Substitutions in a nanobody designed against a PadR-like regulator

The target was a PadR-like family transcriptional regulator from Maricaulaceae, or possibly one domain of it. The modelled site combined two strands and the proline-containing loop between them with a neighbouring helical surface, offering both hydrophobic and charged side chains.

Target sequence: MNLDSWKSQMRKGAAEFAVLSALRDGELYGVELVARLTGADSVGLSEGTVYPLLRRLQSDGRLQARWEVNDNAPPRKYYSLTKAGREAVDGMAGFWSEFQTQLNLIVRA

Starting nanobody (VHH, 124 residues): QVQLVESGGGLVQPGGSLRLSCAASGFTLDDDFMNWVRQPPGKGLEWVSGIFSEEPLTVYADSVEGRFTIIRDNDKKMVYLQMTSLKTEDTAVYYCAKDGWEEMEGQGGWGGHEGQGTQVTVSS

This is the structural model for those sequences.
Amino acid sequence: MNLDSWKSQMRKGAAEFAVLSALRDGELYGVELVARLTGADSVGLSEGTVYPLLRRLQSDGRLQARWEVNDNAPPRKYYSLTKAGREAVDGMAGFWSEFQTQLNLIVRA
Amino acid sequence: QVQLVESGGGLVQPGGSLRLSCAASGFTLDDDFMNWVRQPPGKGLEWVSGIFSEEPLTVYADSVEGRFTIIRDNDKKMVYLQMTSLKTEDTAVYYCAKDGWEEMEGQGGWGGHEGQGTQVTVSS
């Protein structure tokens, strides 16, 4: 496995946690949410990863969405965590805190 | 796997009419918004119209309101765009798309224009 492939797998493994974490503070407009996760100074996910993940998380009941509808303009889709989504990200955050602490002891050793 | 296939385009004179069709397959019922978008020659994508799955709540761009009608037939898994009073400015490749317009406008959407689209040409 080359470095680019390894990076891709790392991002894919963290993608769900990143999406749910970005929504902990409240609802976000979908374009802004995706930009936060795919931007130059971000976790570096691709849109091809983030958009299918948003659809799956909504279908799984961990995200909910609402539409802002204005006459004569395209609607905007906003995402927020459901109760199930909040419970999931809280569990993930707990695991991540322990995992990264232990991994950093090895990496910095 | 969702597939969207557009058809019904053609050559018409200004003031003419066409009805575009979008056949969906592999379609899940967990999304509630279908769109038409278009790409005029040498330009980027423009949103045209959308329709929600619950209650026929339709939305139109200013440039087409009053002339175009979006229609959804869930039993046949079809979305239509009834176009009337066509203008030369309506010349474009038309695509149907599933989900929010913002994905298409911002960074090139997903599920939006994977098909070949259908060409509409309005010319005297």
């Amino acid at each position: 496995m080359n470095l680019d492939s390894w990076k891709s797998q790392m991002r894919k493994g963290a993608a769900e946690f990143a999406v749910l974490s970005a929504l902990r503070d409240g609802e976000l407009y979908g374009v802004e949410l995706v930009a936060r996760l795919t931007g130059a100074d971000s976790v570096g996910l691709s849109e091809g990863t983030v958009y299918p993940l948003l659809r799956r998380l909504q279908s799984d009941g961990r995200l909910q969405a609402r539409w802002e509808v204005n006459d004569n303009a395209p609607p905007r889709k906003y995402y927020s965590l459901t109760k199930a989504g909040r419970e999931a990200v809280d569990g993930m955050a707990g695991f991540w805190s322990e995992f990264q602490t232990q991994l950093n002891l090895i990496v910095r050793a | 796997q969702v597939q969207l296939v557009e058809s019904g385009g053609g050559l018409v004179q200004p003031g003419g009419s066409l009805r575009l069709s979008c056949a969906a397959s592999g379609f899940t019922l967990d999304d509630d918004f279908m769109n038409w978008v278009r790409q005029p020659p040498g330009k980027g994508l423009e949103w045209v119209s959308g329709i929600f799955s619950e209650e026929p709540l339709t939305v139109y761009a200013d440039s087409v309101e009053g002339r175009f009608t979006i229609i959804r037939d869930n039993d046949k898994k079809m979305v239509y765009l009834q176009m009337t009073s066509l203008k030369t400015e309506d010349t474009a490749v038309y695509y149907c798309a599933k989900d929010g317009w913002e994905e298409m406008e911002g960074q090139g959407g997903w599920g939006g224009h994977e098909g070949q689209g259908t060409q509409v040409t309005v010319s005297s």

All structures and binding outcomes here were predicted by computer, not measured. Numbering runs sequentially along each chain rather than by an antibody scheme. Every substitution was made in the binder, and "the parent sequence" means the best design at that point.

In the starting model, binder Phe33, Trp47 and Phe52 lay against the target stretch from Trp67 to Pro75, while binder Tyr60, Asp62 and Glu65 met target Asn72. In the binder's long third loop (CDR3), Asp99 formed a salt bridge with target Lys77.

1. Leu57Ile and Trp110Gln were made together. Leu57 had grazed target Val69, and Trp110 had no lasting contact. Following these substitutions, the target was predicted to be bound about as well as by the parent sequence, which was retained. Neither new residue touched the target steadily, so changing their shape and polarity apparently mattered little.

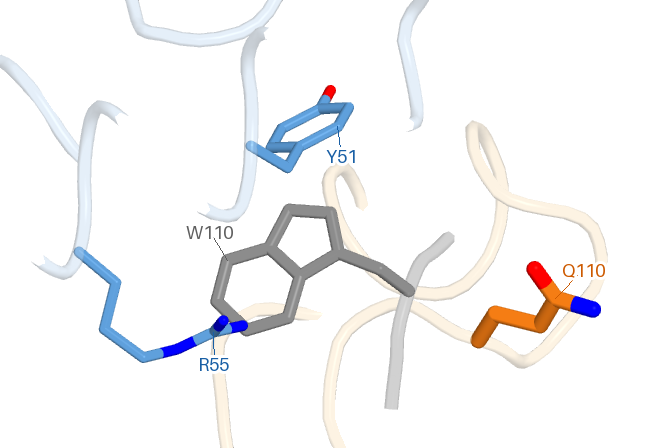
Trp110Gln is shown with target Tyr51 and Arg55, with the old side chain in gray, the new one in orange and target residues in blue. The close-ups each come from a single predicted structure, whose polar contacts are dashed; the text goes by what most predictions agree on, which may be fewer bonds.

2. Gly112Leu added a side chain where the binder had no steady contact. It was likely neutral for predicted binding relative to the parent sequence, and was not kept. The mutant could not be placed reliably on the target, leaving the leucine's contacts unknown.

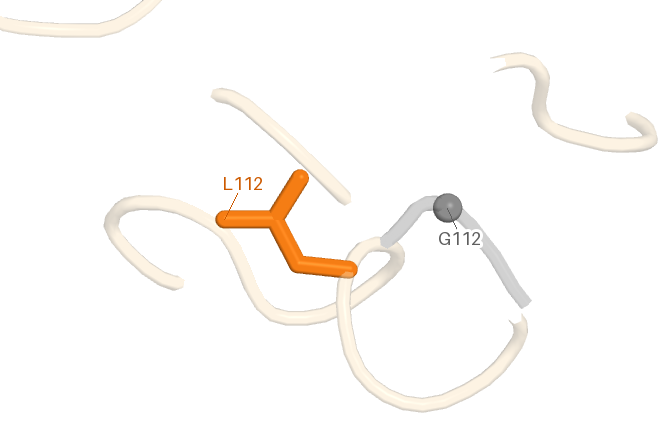
Gly112Leu is laid onto the earlier design's pose, with no target residue near enough to draw.

3. Gly100Gln replaced a CDR3 glycine that made no persistent contact. Carrying it, the binder was essentially unchanged in computed binding, and the parent sequence stayed. Gln100 hydrogen-bonded to the backbone of target Lys77, a gain perhaps offset by the cost of ordering a long polar side chain.

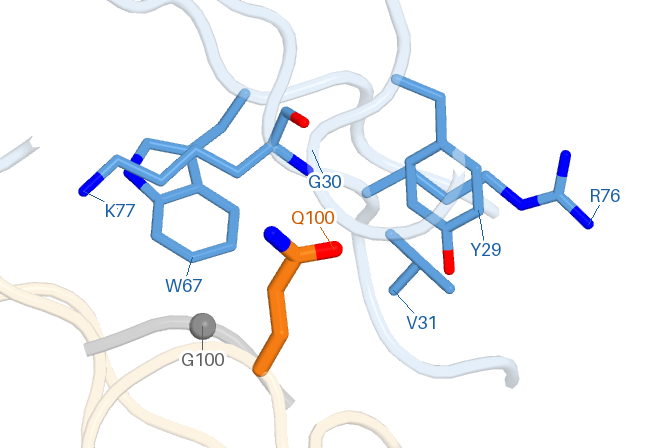
Gly100Gln is shown with target residues including Trp67, Arg76 and Lys77.

4. Gln107Tyr altered a residue that rested on target Glu47. The mutant was expected to bind much as the parent sequence did, and was set aside. The tyrosine reached target Gly48 and Tyr51 as well as Glu47, but this wider contact brought no evident benefit.

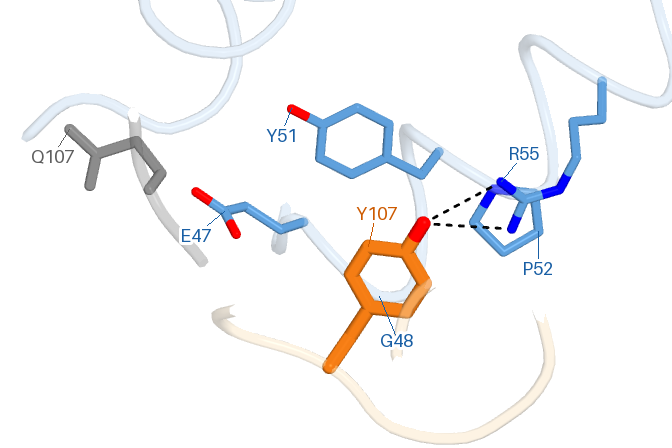
Gln107Tyr is shown with target Glu47, Gly48 and Tyr51, with the old binder laid onto the new pose.

5. Val59His was paired with Glu102Gln. Val59 had brushed target Val69, Asn70 and Ala73, while Glu102 had lain against target Tyr29, Val31 and Lys77. Following these substitutions, the target was predicted to be bound worse than by the parent sequence, and both were dropped. No dependable pose emerged. Added bulk at 59 or lost charge at 102 could have been responsible.

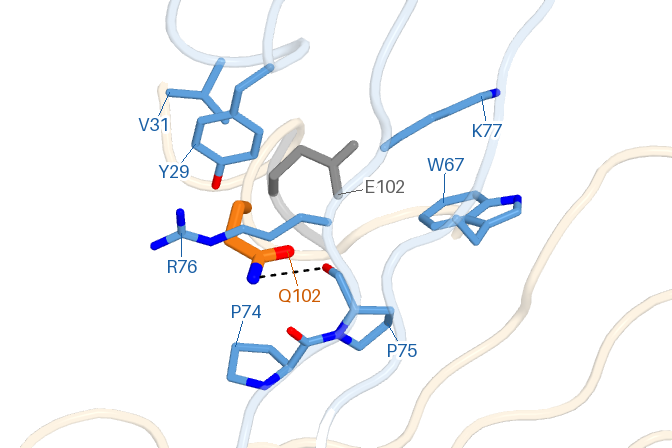
Glu102Gln is shown with target residues including Tyr29, Val31 and Lys77.

6. Glu102Tyr changed only the glutamate beside target Tyr29, Val31 and Lys77. It was likely neutral for modelled binding, so the parent sequence remained. Tyr102 merely skimmed target Pro75, but binder Asp31 gained a hydrogen bond to target Gln58, which may have compensated for the lost packing.

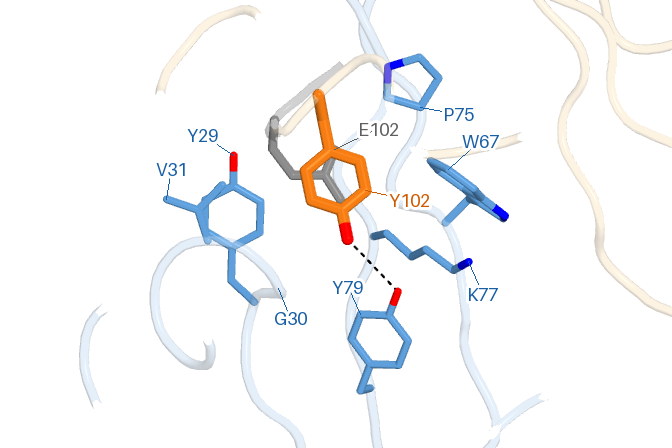
Glu102Tyr is shown with target residues including Tyr29, Val31, Pro75 and Lys77.

7. Phe52Thr replaced a ring that sat against target Trp67, Val69 and Pro75. Carrying it, the binder was impaired in predicted binding relative to the parent sequence, which was kept. The pose was uncertain, but a small polar threonine probably could not cover this hydrophobic patch.

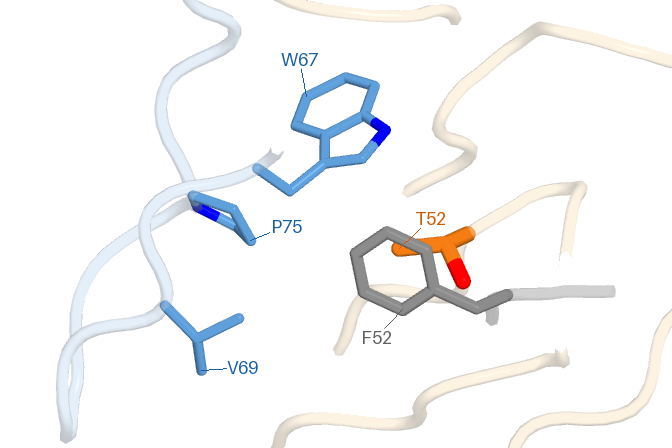
Phe52Thr is shown with target Trp67, Val69 and Pro75.

8. Phe33Leu came with Ser53Leu. Phe33 had contacted target Trp67 and Pro75, whereas Ser53 had no steady partner. The mutant was expected to bind more avidly than the parent sequence, and both substitutions were carried forward. Leu33 kept the same partners, and Leu53 found none. Leucine may have fitted better at 33 or supported the binder's loop at 53, but the contacts did not settle which.

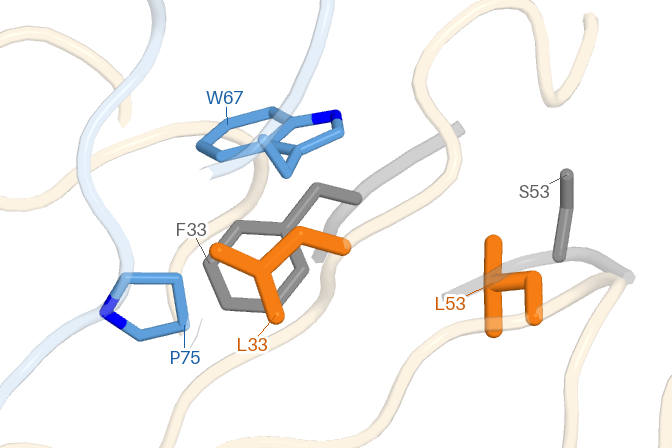
Phe33Leu and Ser53Leu are shown with target Trp67 and Pro75.

9. Phe52Asn put an amide in place of the ring lying on target Trp67, Val69 and Pro75. Following this substitution, the target was predicted to be bound far worse than by the parent sequence, and it was discarded. No reliable pose was obtained. As with threonine, loss of nonpolar surface was the likely cause.

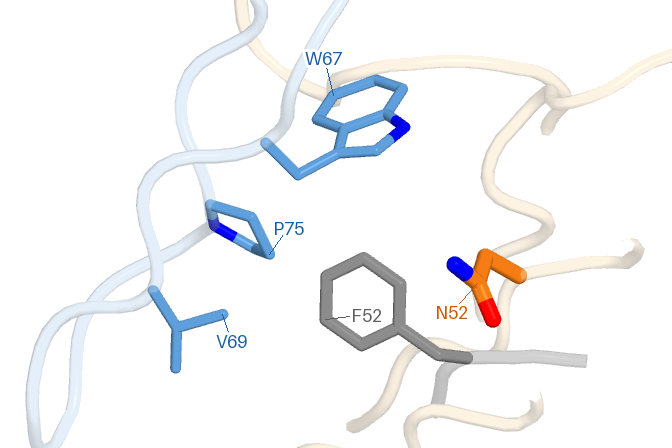
Phe52Asn is shown with target Trp67, Val69 and Pro75.

10. Leu57Asp changed a leucine that by now packed against target Val69. It was likely highly detrimental to predicted binding relative to the parent sequence, and was rejected. Its contacts could not be assigned with confidence. Isoleucine had been tolerated earlier, suggesting that the trouble lay in stripping water from a charged group beside a nonpolar valine.

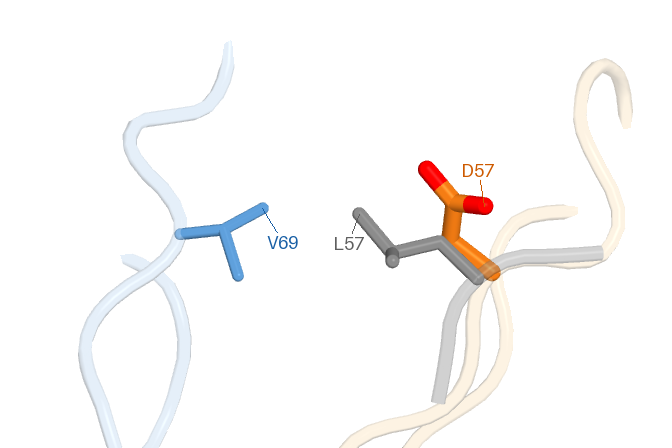
Leu57Asp is shown with target Val69.

11. Asp31Gly was combined with Val59Ala. Asp31 had no stable contact, and Val59 now rested on target Pro75. Carrying both, the binder was impaired in computed binding, so the parent sequence stood. The model gave no trustworthy placement. Reduced packing at 59 and a looser backbone at 31 were both plausible causes.

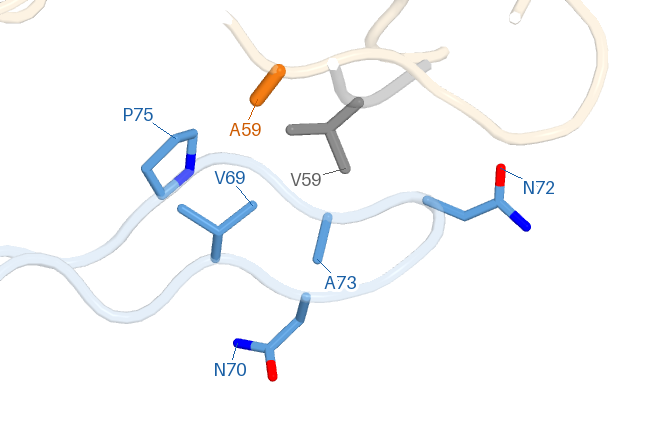
Val59Ala is shown with target Val69, Asn70, Asn72, Ala73 and Pro75.

12. Asp30Pro accompanied the reversion Leu33Phe. Asp30 had made no regular contact, while Leu33 had touched target Trp67 and Pro75. The mutant was expected to bind less avidly than the parent sequence, and was not kept. Phe33 met the same partners and Pro30 none, but the pose shifted and binder Asp31 hydrogen-bonded to target Gln58. This fitted a preference for leucine at 33, although proline's backbone restriction could equally have been the cause.

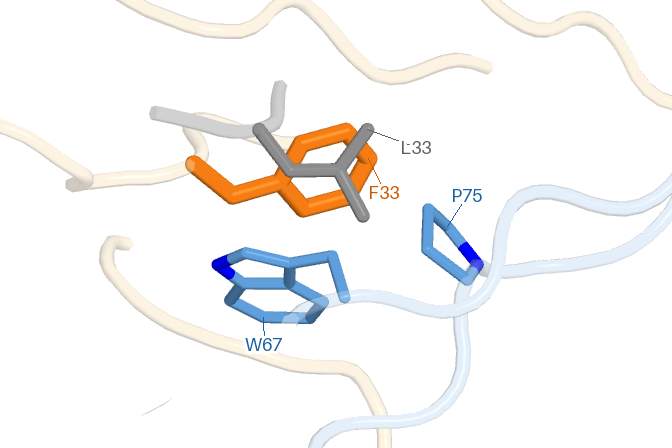
Leu33Phe is shown with target Trp67 and Pro75.

13. Gly100Ser replaced a glycine that now lightly touched target Trp67. Following this substitution, the target was predicted to be bound better than by the parent sequence, and the mutant took its place. Ser100 packed against target Trp67 and Lys77, and binder Glu102 regained contact with target Tyr29. A small side chain may have filled a gap here more comfortably than glutamine had in the earlier background.

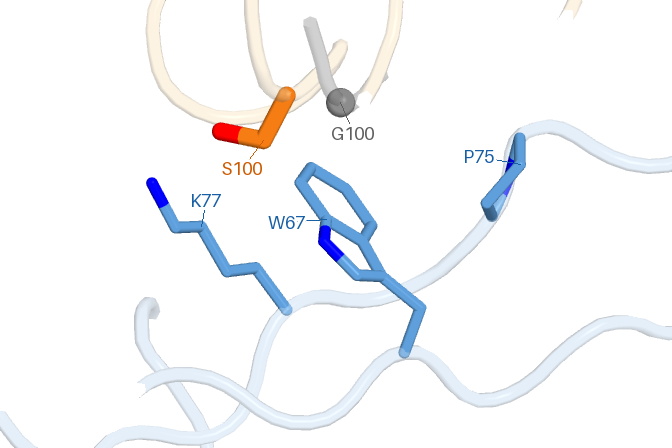
Gly100Ser is shown with target Trp67, Pro75 and Lys77.

14. Phe52Val exchanged the ring spanning target Trp67, Val69 and Pro75 for a branched aliphatic group. It was likely very detrimental to modelled binding relative to the parent sequence, and was dropped. Val52 reached only target Trp67. Binder Trp47 also lost target Pro75, and binder Asp99 lost its packing and salt bridge with target Lys77. Hydrophobicity alone therefore seemed insufficient without the ring's size and shape.

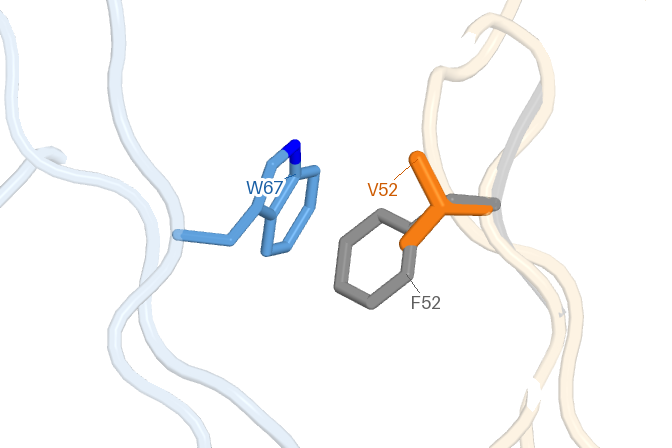
Phe52Val is shown with target Trp67, with the old binder laid onto the new pose.

15. Glu102Trp replaced a glutamate that hydrogen-bonded to target Tyr29 and lay against it and target Val31. Carrying it, the binder was impaired in predicted binding, and the parent sequence was retained. Trp102 settled on target Pro74, a contact that binder Trp101 lost. Binder Asp99 gained target Trp67, but binder Ser100 lost target Lys77, and the salt bridge from binder Glu103 to target Arg55 broke. The bulky indole probably disturbed its CDR3 neighbours.

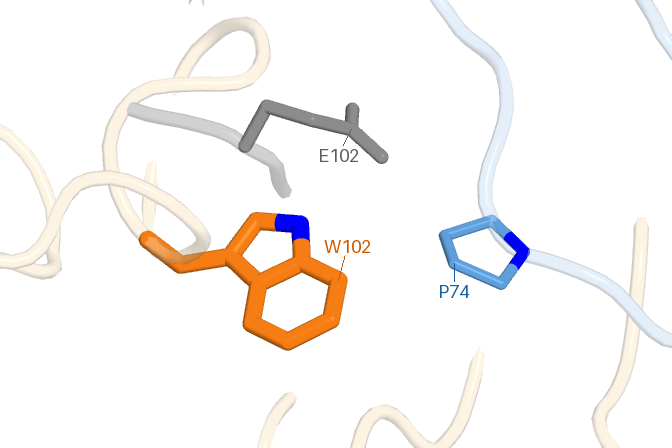
Glu102Trp is shown with target Pro74, with the old binder laid onto the new pose.

16. Glu102Asp shortened the same acid beside target Tyr29 and Val31. The mutant was expected to bind about as the parent sequence did, and was not adopted. Asp102 preserved both contacts and the hydrogen bond, although binder Asp99 lost its packing on target Lys77. Either length of acidic side chain apparently served.

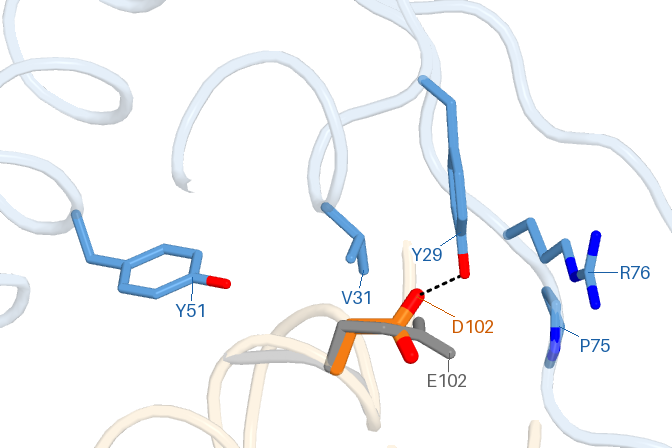
Glu102Asp is shown with target residues including Tyr29, Val31 and Tyr51.

17. Val59Ala, this time alone, trimmed the residue resting on target Pro75. Following this substitution, the target was predicted to be bound worse than by the parent sequence, so valine stayed. Ala59 still touched the proline, but binder Leu57 lost target Val69, and binder Tyr60 lost its backbone hydrogen bond to target Asn72. Binder Lys98 was no longer close to the like charge of target Arg55, evidently too little compensation. Valine probably helped seat its neighbours against the target loop.

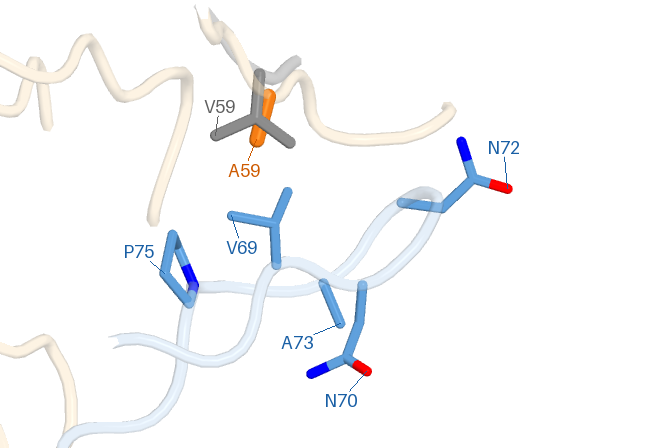
Val59Ala is shown with target residues including Val69, Asn72 and Pro75.

18. Glu102Ile and Glu103Val were made together. Glu102 had engaged target Tyr29 and Val31, while Glu103 had lain on target Tyr51 and formed a salt bridge with target Arg55. The pair was likely strongly detrimental to computed binding relative to the parent sequence, and was rejected. In a shifted pose, both new residues only grazed target Val31. Binder Trp101 gained target Tyr51, but binder Asp99 and Ser100 lost packing on target Lys77, and Ser100 also left target Trp67. Removing both acids probably loosened CDR3 from this polar, basic surface.

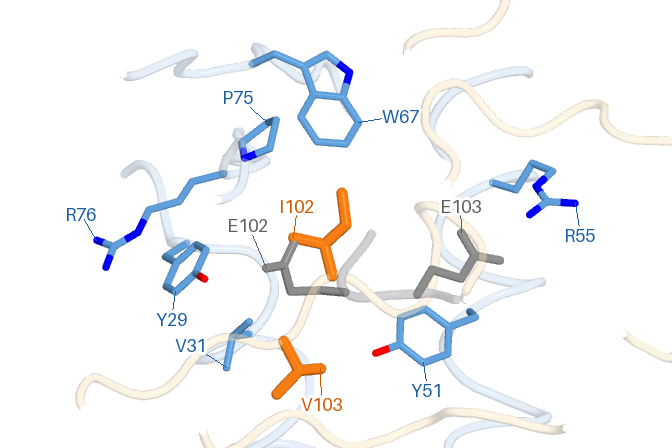
Glu102Ile and Glu103Val are shown with target residues including Tyr29, Val31, Tyr51 and Arg55.

19. Met104Ile changed a CDR3 residue with no sustained target contact. Carrying it, the binder was improved in predicted binding relative to the parent sequence, and the substitution was kept. Ile104 made no steady contact either, so the contacts did not explain the gain. Its branched side chain may have steadied the loop.

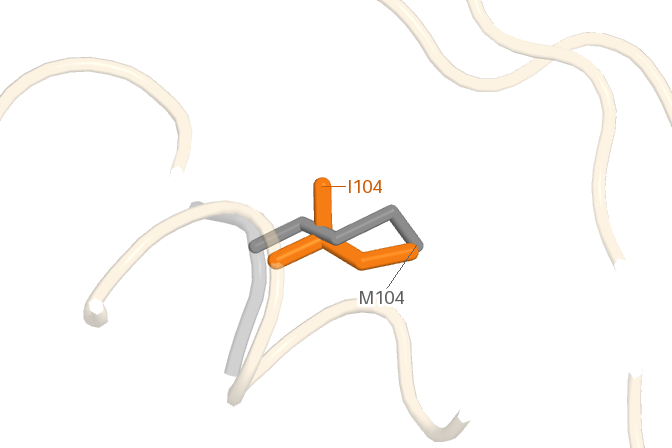
Met104Ile is shown with no target residue near enough to draw.

The best design carried Phe33Leu, Ser53Leu, Gly100Ser and Met104Ile. It was predicted to bind far better than the starting nanobody, with moderate confidence in the modelled interface.

Final sequence: QVQLVESGGGLVQPGGSLRLSCAASGFTLDDDLMNWVRQPPGKGLEWVSGIFLEEPLTVYADSVEGRFTIIRDNDKKMVYLQMTSLKTEDTAVYYCAKDSWEEIEGQGGWGGHEGQGTQVTVSS

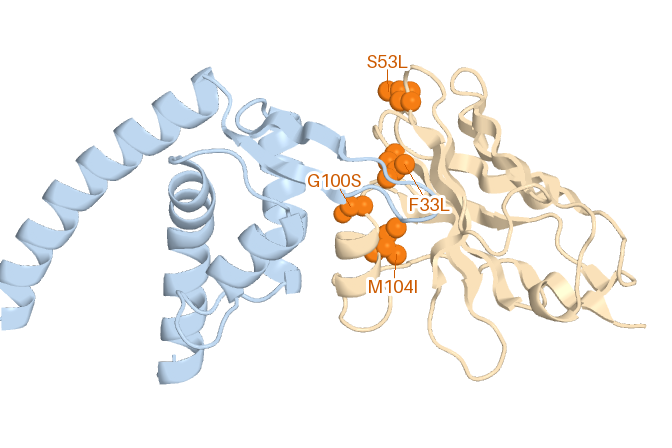
The whole final complex is shown with the target in pale blue, the binder in pale orange and side chains that differ from the start as orange spheres.

Overall, the predictions favored hydrophobic cover for target Trp67, Val69 and Pro75. On the binder, this meant phenylalanine at 52, an aliphatic residue at 57 and valine at 59, with Trp47 and Trp101 lying along the target's prolines. Leucines at 33 and 53 were favored as a pair, and binder Tyr60 and Glu65 supplied hydrogen bonds to target Asn72.

In CDR3, the predictions favored a small serine at 100, isoleucine at 104 and acids facing the target's basic residues. In the final model, binder Asp99 paired with target Arg55 and Lys77, and binder Asp31 and Glu103 also paired with that arginine, although none of these acids was tested alone. Position 102 accepted glutamate or aspartate, and tyrosine in the starting background. The changes to avoid, by these predictions, were small or polar residues at 52, aspartate at 57, alanine at 59, tryptophan at 102, and aliphatic replacements for both acids at 102 and 103.